The target is an anti-sigma factor antagonist from Bacillota, or possibly one domain of it.

Target sequence: MGLEILKKFDKDDNQWVVSPIGEIDIYTSDEFKNMLLQLVEEEGTDITIVGDSLEYIDSTGLGVLISILKKLKESNNTITITNIKPSIKKLLELTSLDKVFIIKE

Starting nanobody, numbered sequentially along the chain: QVQLQESGGGLVQAGGSLRLSCAASGSLSSDKSMGWYRQAPGKQRELVAHSNSRGIPFYADSVKGRFTISRDNAKNTVYLQMNSLKPEDTAVYYCNAIDSSSRYDSLTYWGQGTQVTVSS

Predicted structure:
Amino acid sequence: MGLEILKKFDKDDNQWVVSPIGEIDIYTSDEFKNMLLQLVEEEGTDITIVGDSLEYIDSTGLGVLISILKKLKESNNTITITNIKPSIKKLLELTSLDKVFIIKE
Amino acid sequence: QVQLQESGGGLVQAGGSLRLSCAASGSLSSDKSMGWYRQAPGKQRELVAHSNSRGIPFYADSVKGRFTISRDNAKNTVYLQMNSLKPEDTAVYYCNAIDSSSRYDSLTYWGQGTQVTVSS
Repeated sequence: MGLEILKKFDKDDNQWVVSPIGEIDIYTSDEFKNMLLQLVEEEGTDITIVGDSLEYIDSTGLGVLISILKKLKESNNTITITNIKPSIKKLLELTSLDKVFIIKE
Repeated sequence: QVQLQESGGGLVQAGGSLRLSCAASGSLSSDKSMGWYRQAPGKQRELVAHSNSRGIPFYADSVKGRFTISRDNAKNTVYLQMNSLKPEDTAVYYCNAIDSSSRYDSLTYWGQGTQVTVSS
């Protein structure tokens, strides 16, 4: 149920780097969505989600990422997801979202 | 400038307990996220537990039910109570603080680390 979100704008790659820490679920997904929307408003660029400390994500969290991606595609930007737990990677594969997001290790 | 100082590490037998403390000095507000990461030799640093900016704790699966994070806002200090310790808990434990209130970059702070060694 707890979430903290680390964010950094990478000037060299012209993108947001976002590191969620904890869990993205029905209790925290609105916080996650609002922060990502604010980042897009500050700089409408690609977003990389660094999953090193992302312990859990469910369908509500995935829905947030999908909604943000739809907004980013309007400006030809995308979402990359890196360093996620095998269980989360499997969830993305089972839902075919691994074909929607760029998945890196 | 914020400085974080860990204490309470040491050597303990499996099944034992330790309590880590981390005191924050400088301009860090007590309502910022504070917590613990750990790093074993040859491995990447990993989340252990954090108390977010609302005071809500969250834990890595590997420590759930065994570790408890708490805060003393008057002392600007975060604690990690580690019970039922296992040899795989052996690592350097780092205090971490995060301020994400800026529109751009979060500010992150790290302590110097305290060694925890759990013998079998």

Nothing here was measured in a lab: every structure and every outcome is a computed prediction.

Q: The binder's Asp105, in CDR3, rests against the target's Lys8 and hydrogen-bonds to the backbone of its Phe9. Is predicted binding weaker or stronger with Asp105Pro?

A: Much weaker, and the variant cannot be placed reliably on the target. Proline has no charge or side-chain hydrogen-bonding group, and its ring may also distort the loop. The starting design remains the current lead.

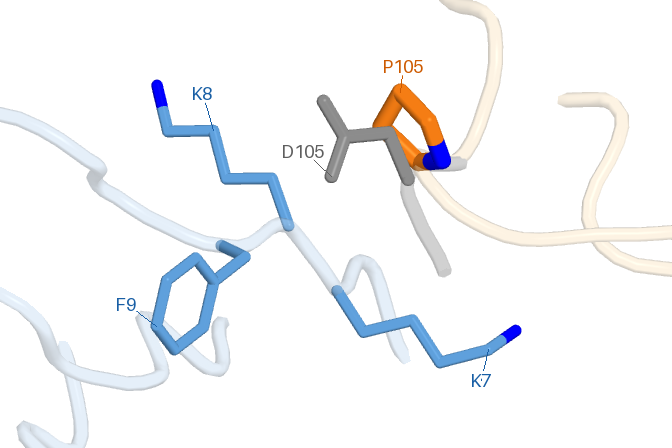
Asp105Pro beside target Lys7, Lys8 and Phe9, with the old side chain in gray, the new one in orange and target residues in blue. Dashes in these pictures mark polar contacts in a single prediction; the text counts only contacts that most of the models share.

Q: What is the expected binding outcome of Asp105Tyr, which puts an aromatic ring in that spot by the target's Lys8 and Phe9?

A: Probably diminished binding. The tyrosine only grazes target Lys7 and Lys8, and its position loses the bond to Phe9, although binder Tyr104 gains a backbone bond there. A neutral ring may suit this lysine-rich stretch less well than a small acid.

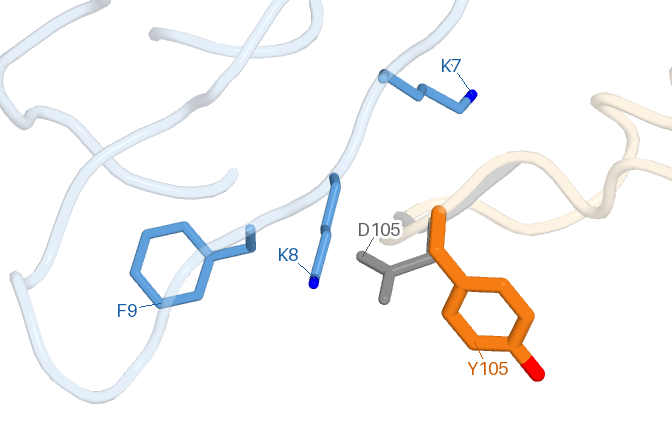
Asp105Tyr with target Lys7, Lys8 and Phe9.

Q: The binder's Ile98, in CDR3, lies against target Glu4 and Leu6. Following Ile98Trp, how does modelled binding compare with the current lead?

A: It is far worse, with no trustworthy arrangement of the complex. Tryptophan is hydrophobic too, but is probably too bulky for the space isoleucine fills.

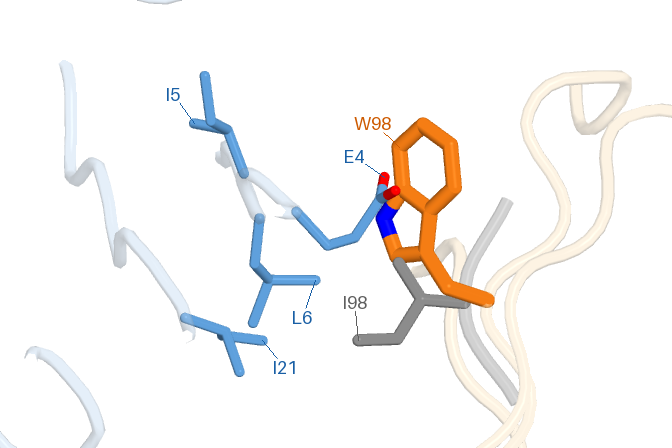
Ile98Trp laid onto the earlier design's pose, with target Glu4, Ile5, Leu6 and Ile21.

Q: Would you expect Asp105Val, a compact nonpolar replacement for the aspartate touching target Lys8 and Phe9, to help the binder engage?

A: No, it should hinder engagement. Valine still meets Lys8 but cannot make the side-chain bond to Phe9. Binder Tyr104 gains hydrogen bonds, while binder Phe58, Ile98 and Ser100 lose contacts along target Leu3 to Ile5. Shape alone seems not to replace aspartate.

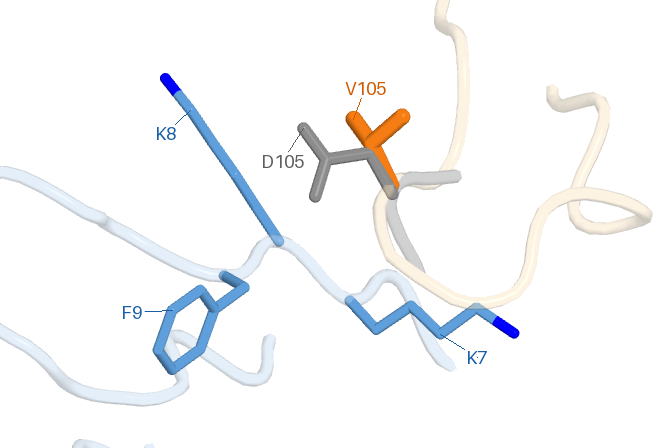
Asp105Val with target Lys7, Lys8 and Phe9.

Q: In CDR2, the binder's Asn52 hydrogen-bonds to the backbone of target Leu3. Is Asn52Ser expected to enhance or reduce affinity?

A: It is expected to enhance it, and this design becomes the current lead. Serine gives up the hydrogen bond and only brushes target Leu3 and Glu4, so the contacts don't explain the gain. A smaller side chain may let the loop settle more comfortably.

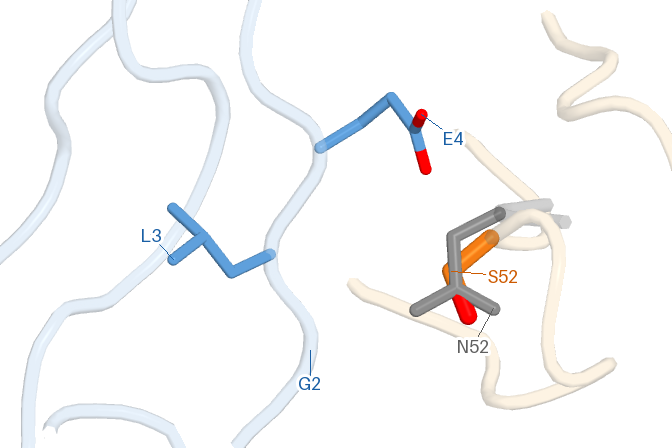
Asn52Ser with target Gly2, Leu3 and Glu4.

Q: The binder's Tyr59, in CDR2, makes only glancing contact with target Glu55. Is it true that Tyr59Leu would leave binding unaffected?

A: No, binding is predicted to drop. Leucine has no lasting contact with the target, and neighbouring binder Phe58 trades target Leu3 and Ile21 for Glu23 and Glu55, while binder His50 picks up Ile21. Tyr59 may help hold its neighbour over the hydrophobic patch.

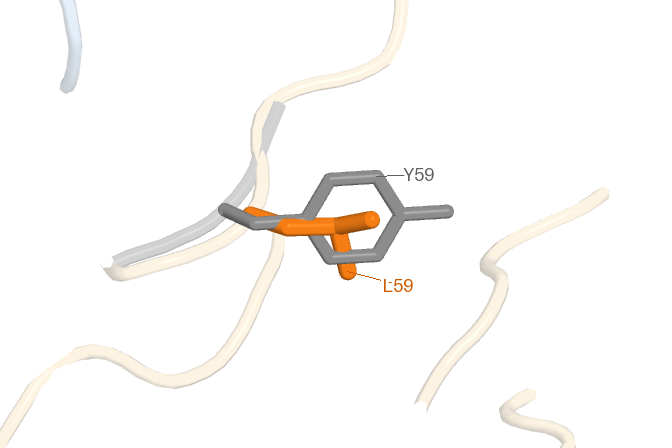
Tyr59Leu, with no target residue close enough to be drawn.

Q: The binder's Phe58, in CDR2, covers target Gly2, Leu3, Ile21 and Gly22. Is predicted binding weaker or stronger with Phe58Asp?

A: Much weaker, and no dependable binding mode emerges. Aspartate would put a charge on a nonpolar patch, with the target's acidic Glu23 and Glu55 nearby, and both features probably count against it.

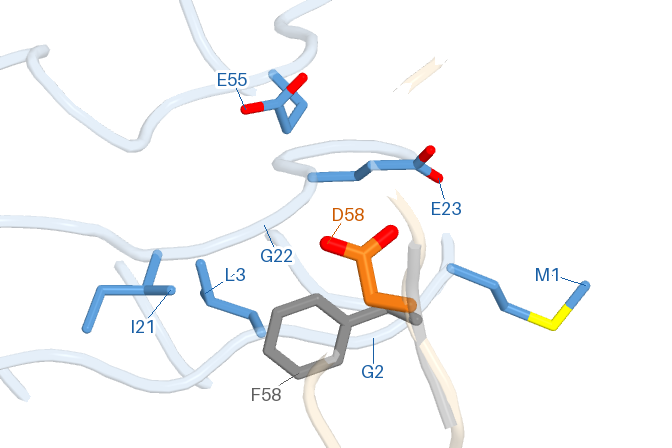
Phe58Asp laid onto the earlier design's pose, with target residues including Leu3, Ile21, Glu23 and Glu55.

Q: The binder's Thr108, in CDR3, sits against target Leu6. What is the expected binding outcome of Thr108Asp?

A: Probably improved binding, so the substitution joins Asn52Ser in the current lead. Aspartate keeps the Leu6 contact. Binder Tyr104 and Ser106 gain contacts with target Lys7, though Tyr104 leaves target Phe9. The new negative charge plausibly complements the target's nearby Lys8.

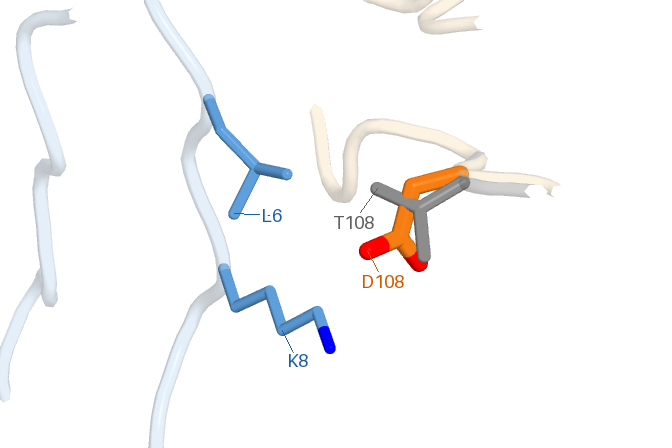
Thr108Asp with target Leu6 and Lys8.

Q: Following Phe58Ile, which replaces the ring over target Gly2, Leu3, Ile21 and Gly22 with a branched hydrocarbon, how does modelled binding compare with the current lead?

A: It is better, and the substitution is carried forward. Isoleucine keeps those contacts except Gly22. Binder Ile56 now reaches target Gly2, binder Leu47 meets target Ser53, and the backbone of binder Asp61 bonds to target Glu55. A smaller group that is still hydrophobic may let its neighbours draw closer.

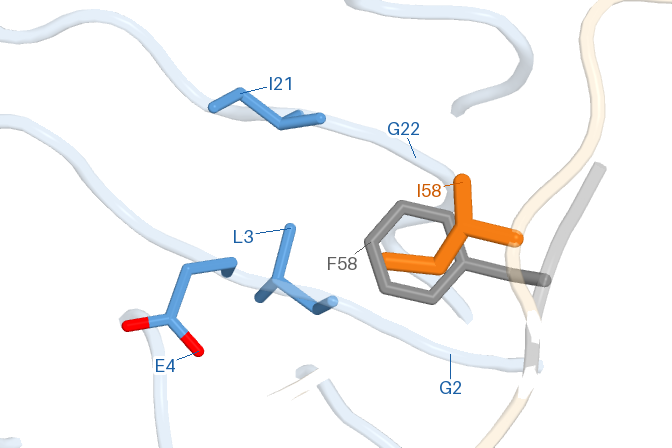
Phe58Ile with target Gly2, Leu3, Glu4, Ile21 and Gly22.

Q: The binder's Ser52 lightly touches target Leu3 and Glu4. Would you expect Ser52Ile to help engagement?

A: No, it should hinder it greatly. Isoleucine does contact target Gly2 and Leu3, but binder Ser53 loses its hydrogen bonds to target Glu4, and binder Ile56 leaves Gly2. Binder Ser33 and Ser100 bond to Glu4 instead. The extra bulk apparently displaces CDR2.

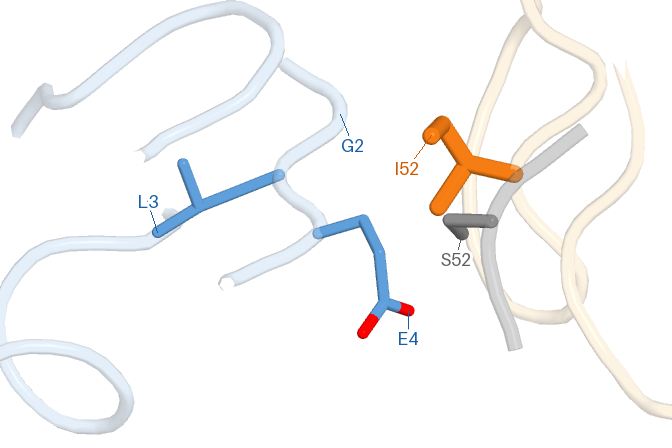
Ser52Ile with target Gly2, Leu3 and Glu4.

Q: The binder's Ser53, in CDR2, hydrogen-bonds to target Glu4 through both backbone and side chain. Is Ser53Pro expected to enhance or reduce affinity?

A: It is expected to reduce it sharply. Proline makes no consistent contact, and binder Ile56 and Ile98 lose their hold on target Gly2 and Glu4, respectively. The likely cause is that proline has neither a backbone NH nor a hydroxyl to offer the glutamate.

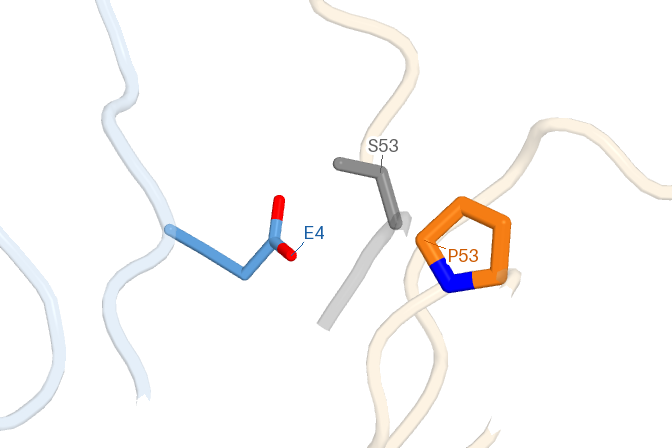
Ser53Pro with target Glu4.

Q: Is it true that Ser53Tyr, which keeps a hydroxyl at the binder position bonded to target Glu4, would leave binding unaffected?

A: No, modelled binding drops. The bonds to Glu4 vanish and tyrosine finds no stable partner. Its hydroxyl probably sits too far from the backbone to reproduce serine's grip.

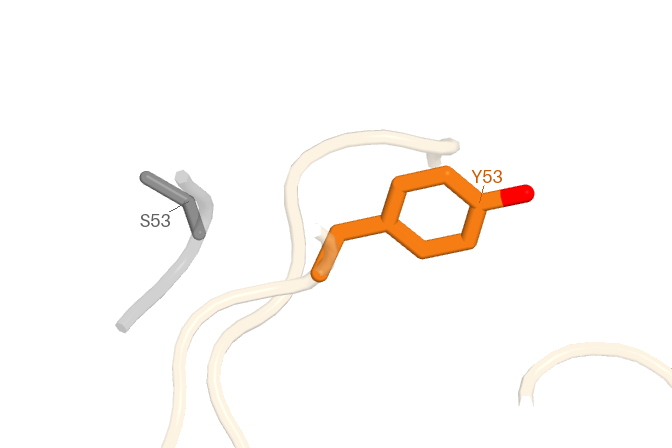
Ser53Tyr, with the old binder laid onto the new pose and no target residue near enough to draw.

Q: The binder's Asp105 still touches target Lys8 and bonds to the Phe9 backbone. Is predicted binding weaker or stronger with Asp105Ser?

A: Much weaker. Serine keeps the Phe9 bond but loses Lys8, and binder Ile98, Ser100 and Arg103 each give up a contact, though Arg103 gains a backbone bond to target Lys7. The Phe9 bond alone seems insufficient. All the replacements tried here remove a negative charge beside Lys8, which may be their shared weakness.

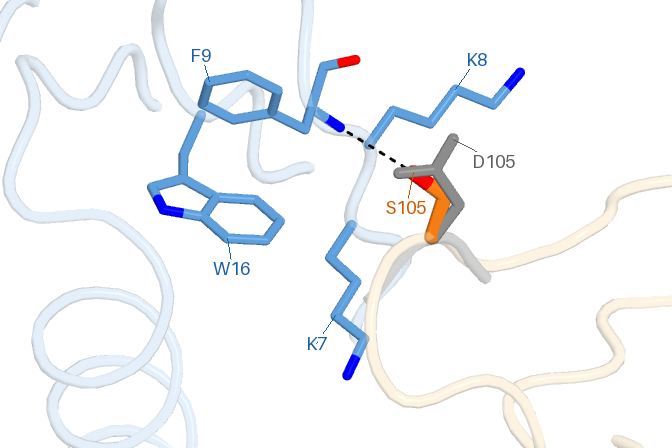
Asp105Ser with target Lys7, Lys8, Phe9 and Trp16.

Q: What is the expected binding outcome of Ser52Arg, which puts a long, positive side chain where serine skims target Leu3 and Glu4?

A: Probably diminished binding. Arginine forms salt bridges with target Glu4 and Glu31 and bonds to the Leu3 backbone. Yet, as with isoleucine, binder Ser53 lets go of Glu4 and binder Ile56 leaves target Gly2. The new charge pairs apparently don't repay that disruption.

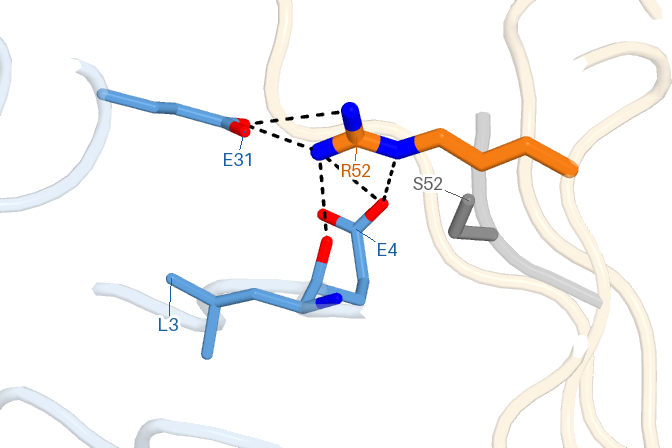
Ser52Arg with target Leu3, Glu4 and Glu31.

Q: The binder's Tyr104, in CDR3, nestles against target Trp16, hydrogen-bonds to Glu42 and Glu43, and reaches Lys7 through its backbone. Following Tyr104Trp, how does modelled binding compare with the current lead?

A: It is far worse, and the variant's position on the target becomes uncertain. Tryptophan lacks the hydroxyl that suits those glutamates, and its larger rings may not fit between the target's strand and helix.

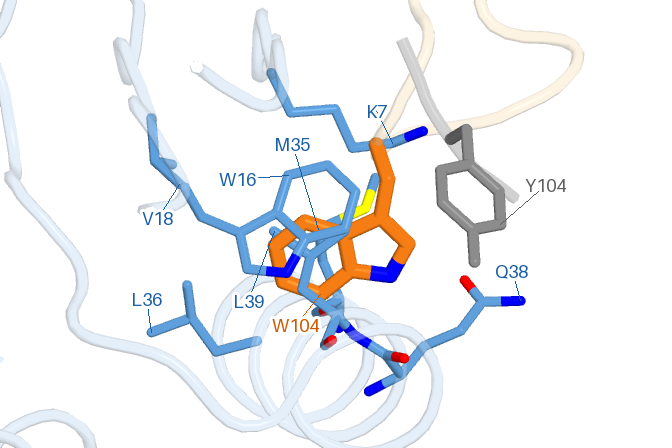
Tyr104Trp laid onto the earlier design's pose, with target residues including Lys7, Trp16, Met35 and Leu39.

Q: The binder's Ile58 lies over target Gly2, Leu3 and Ile21. Would you expect Ile58Thr to help engagement?

A: No, it should hinder it. Threonine bonds to the Gly2 backbone and touches target Gly22 and Glu55, but abandons Leu3 and Ile21. The salt bridge from binder Lys64 to target Glu23 also goes. Together with the aspartate result, this suggests the patch prefers a nonpolar partner.

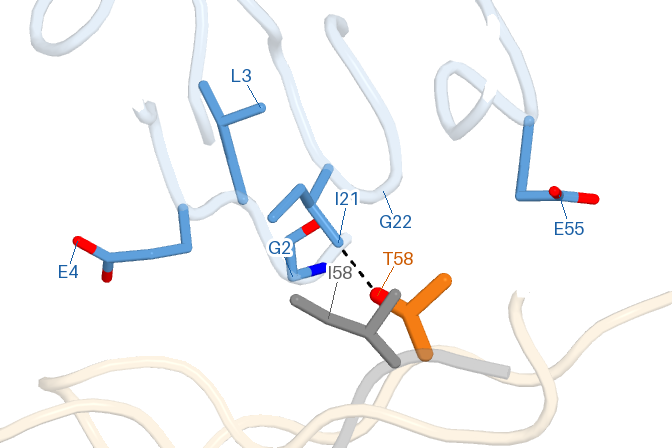
Ile58Thr with target residues including Gly2, Leu3, Ile21 and Glu55.

Q: The binder's Ser102, in CDR3, hydrogen-bonds through its backbone to target Lys7. Is Ser102Phe expected to enhance or reduce affinity?

A: It is expected to reduce it. The bond gives way to a faint contact with Lys7, and binder Arg103 no longer lies snugly against target Glu42. A bulky side chain can evidently cost a backbone bond, perhaps by reshaping the loop.

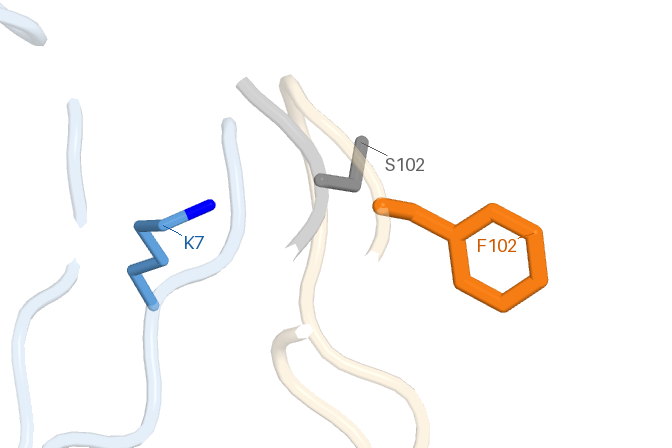
Ser102Phe with target Lys7.

Q: Is it true that Ser52His, placing a polar ring where serine brushes target Leu3 and Glu4, would leave binding unaffected?

A: No, predicted binding falls steeply. Histidine makes only marginal contact with Glu4, and binder Ser53 and Ile56 again lose target Glu4 and Gly2. Nonpolar, charged and polar replacements all cause these losses, which points to size as the problem.

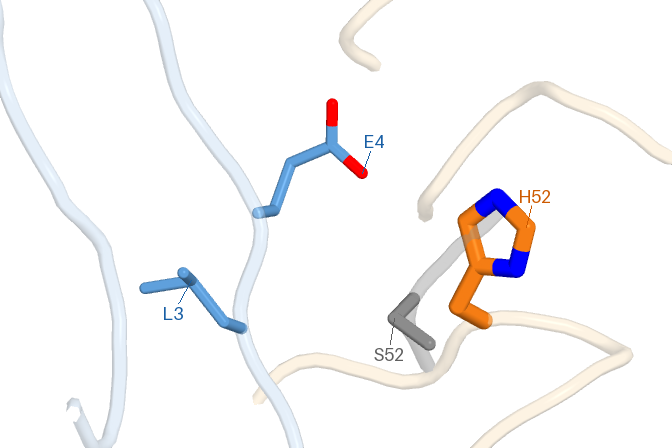
Ser52His with target Leu3 and Glu4.

Q: The binder's Arg103, in CDR3, leans on target Gln38 and Glu42 and forms a salt bridge with Glu42. Is predicted binding weaker or stronger with Arg103Asn?

A: Much weaker. Asparagine keeps no regular contact and the binder moves on the target, with its Ile98, Ser100 and Ser102 losing target Glu4, Ile5 and Lys7, respectively. Arginine's reach and charge probably anchor the loop to the acidic helix.

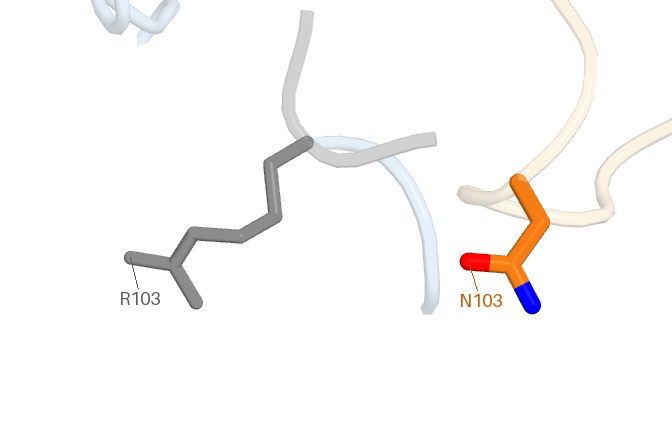
Arg103Asn, with the old binder laid onto the new pose and no target residue within drawing range.

The best design overall is Asn52Ser + Phe58Ile + Thr108Asp. It is predicted to bind far better than the starting nanobody, and its interface is modelled with confidence. In this complex, binder Asp108 also forms a salt bridge with target Lys8.

Final sequence: QVQLQESGGGLVQAGGSLRLSCAASGSLSSDKSMGWYRQAPGKQRELVAHSSSRGIPIYADSVKGRFTISRDNAKNTVYLQMNSLKPEDTAVYYCNAIDSSSRYDSLDYWGQGTQVTVSS

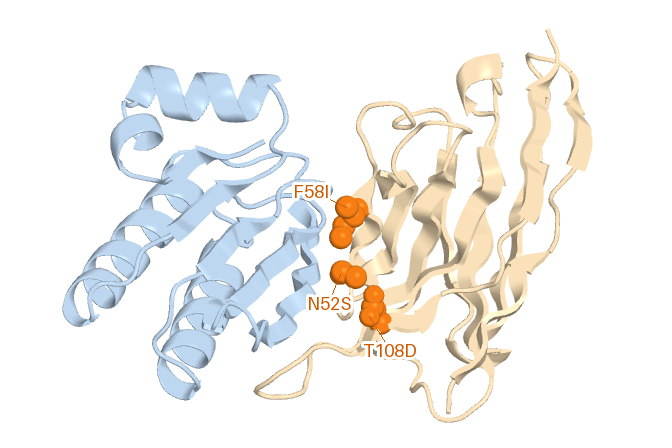
The final complex, with the target in pale blue, the binder in pale orange and the side chains that differ from the start as orange spheres.

So what does this target want? The predictions favor a CDR3 that runs along the target's strand from Glu4 to Phe9 and makes hydrogen bonds to its backbone. On the binder, that means a moderately sized hydrophobic Ile98 against target Leu6, a small Ser102 by Lys7, and acidic Asp105 and Asp108 near Lys8. Binder Arg103 supplies a long positive side chain for target Glu42, and Tyr104 supplies a ring for Trp16 and a hydroxyl for the helix-end glutamates.

In CDR2, the predictions favor a small serine at 52, a serine at 53 to hydrogen-bond with target Glu4, and a hydrophobic residue at 58, best of those tried isoleucine, over target Leu3 and Ile21. Tyr59 is worth keeping despite its slight direct contact.

They disfavor extra bulk at binder positions 52, 53, 98, 102 and 104, proline at 53 or 105, polar groups at 58, and removing the charge at 103 or 105. A new contact, even a salt bridge, may be a poor trade when it dislodges the neighbouring residues.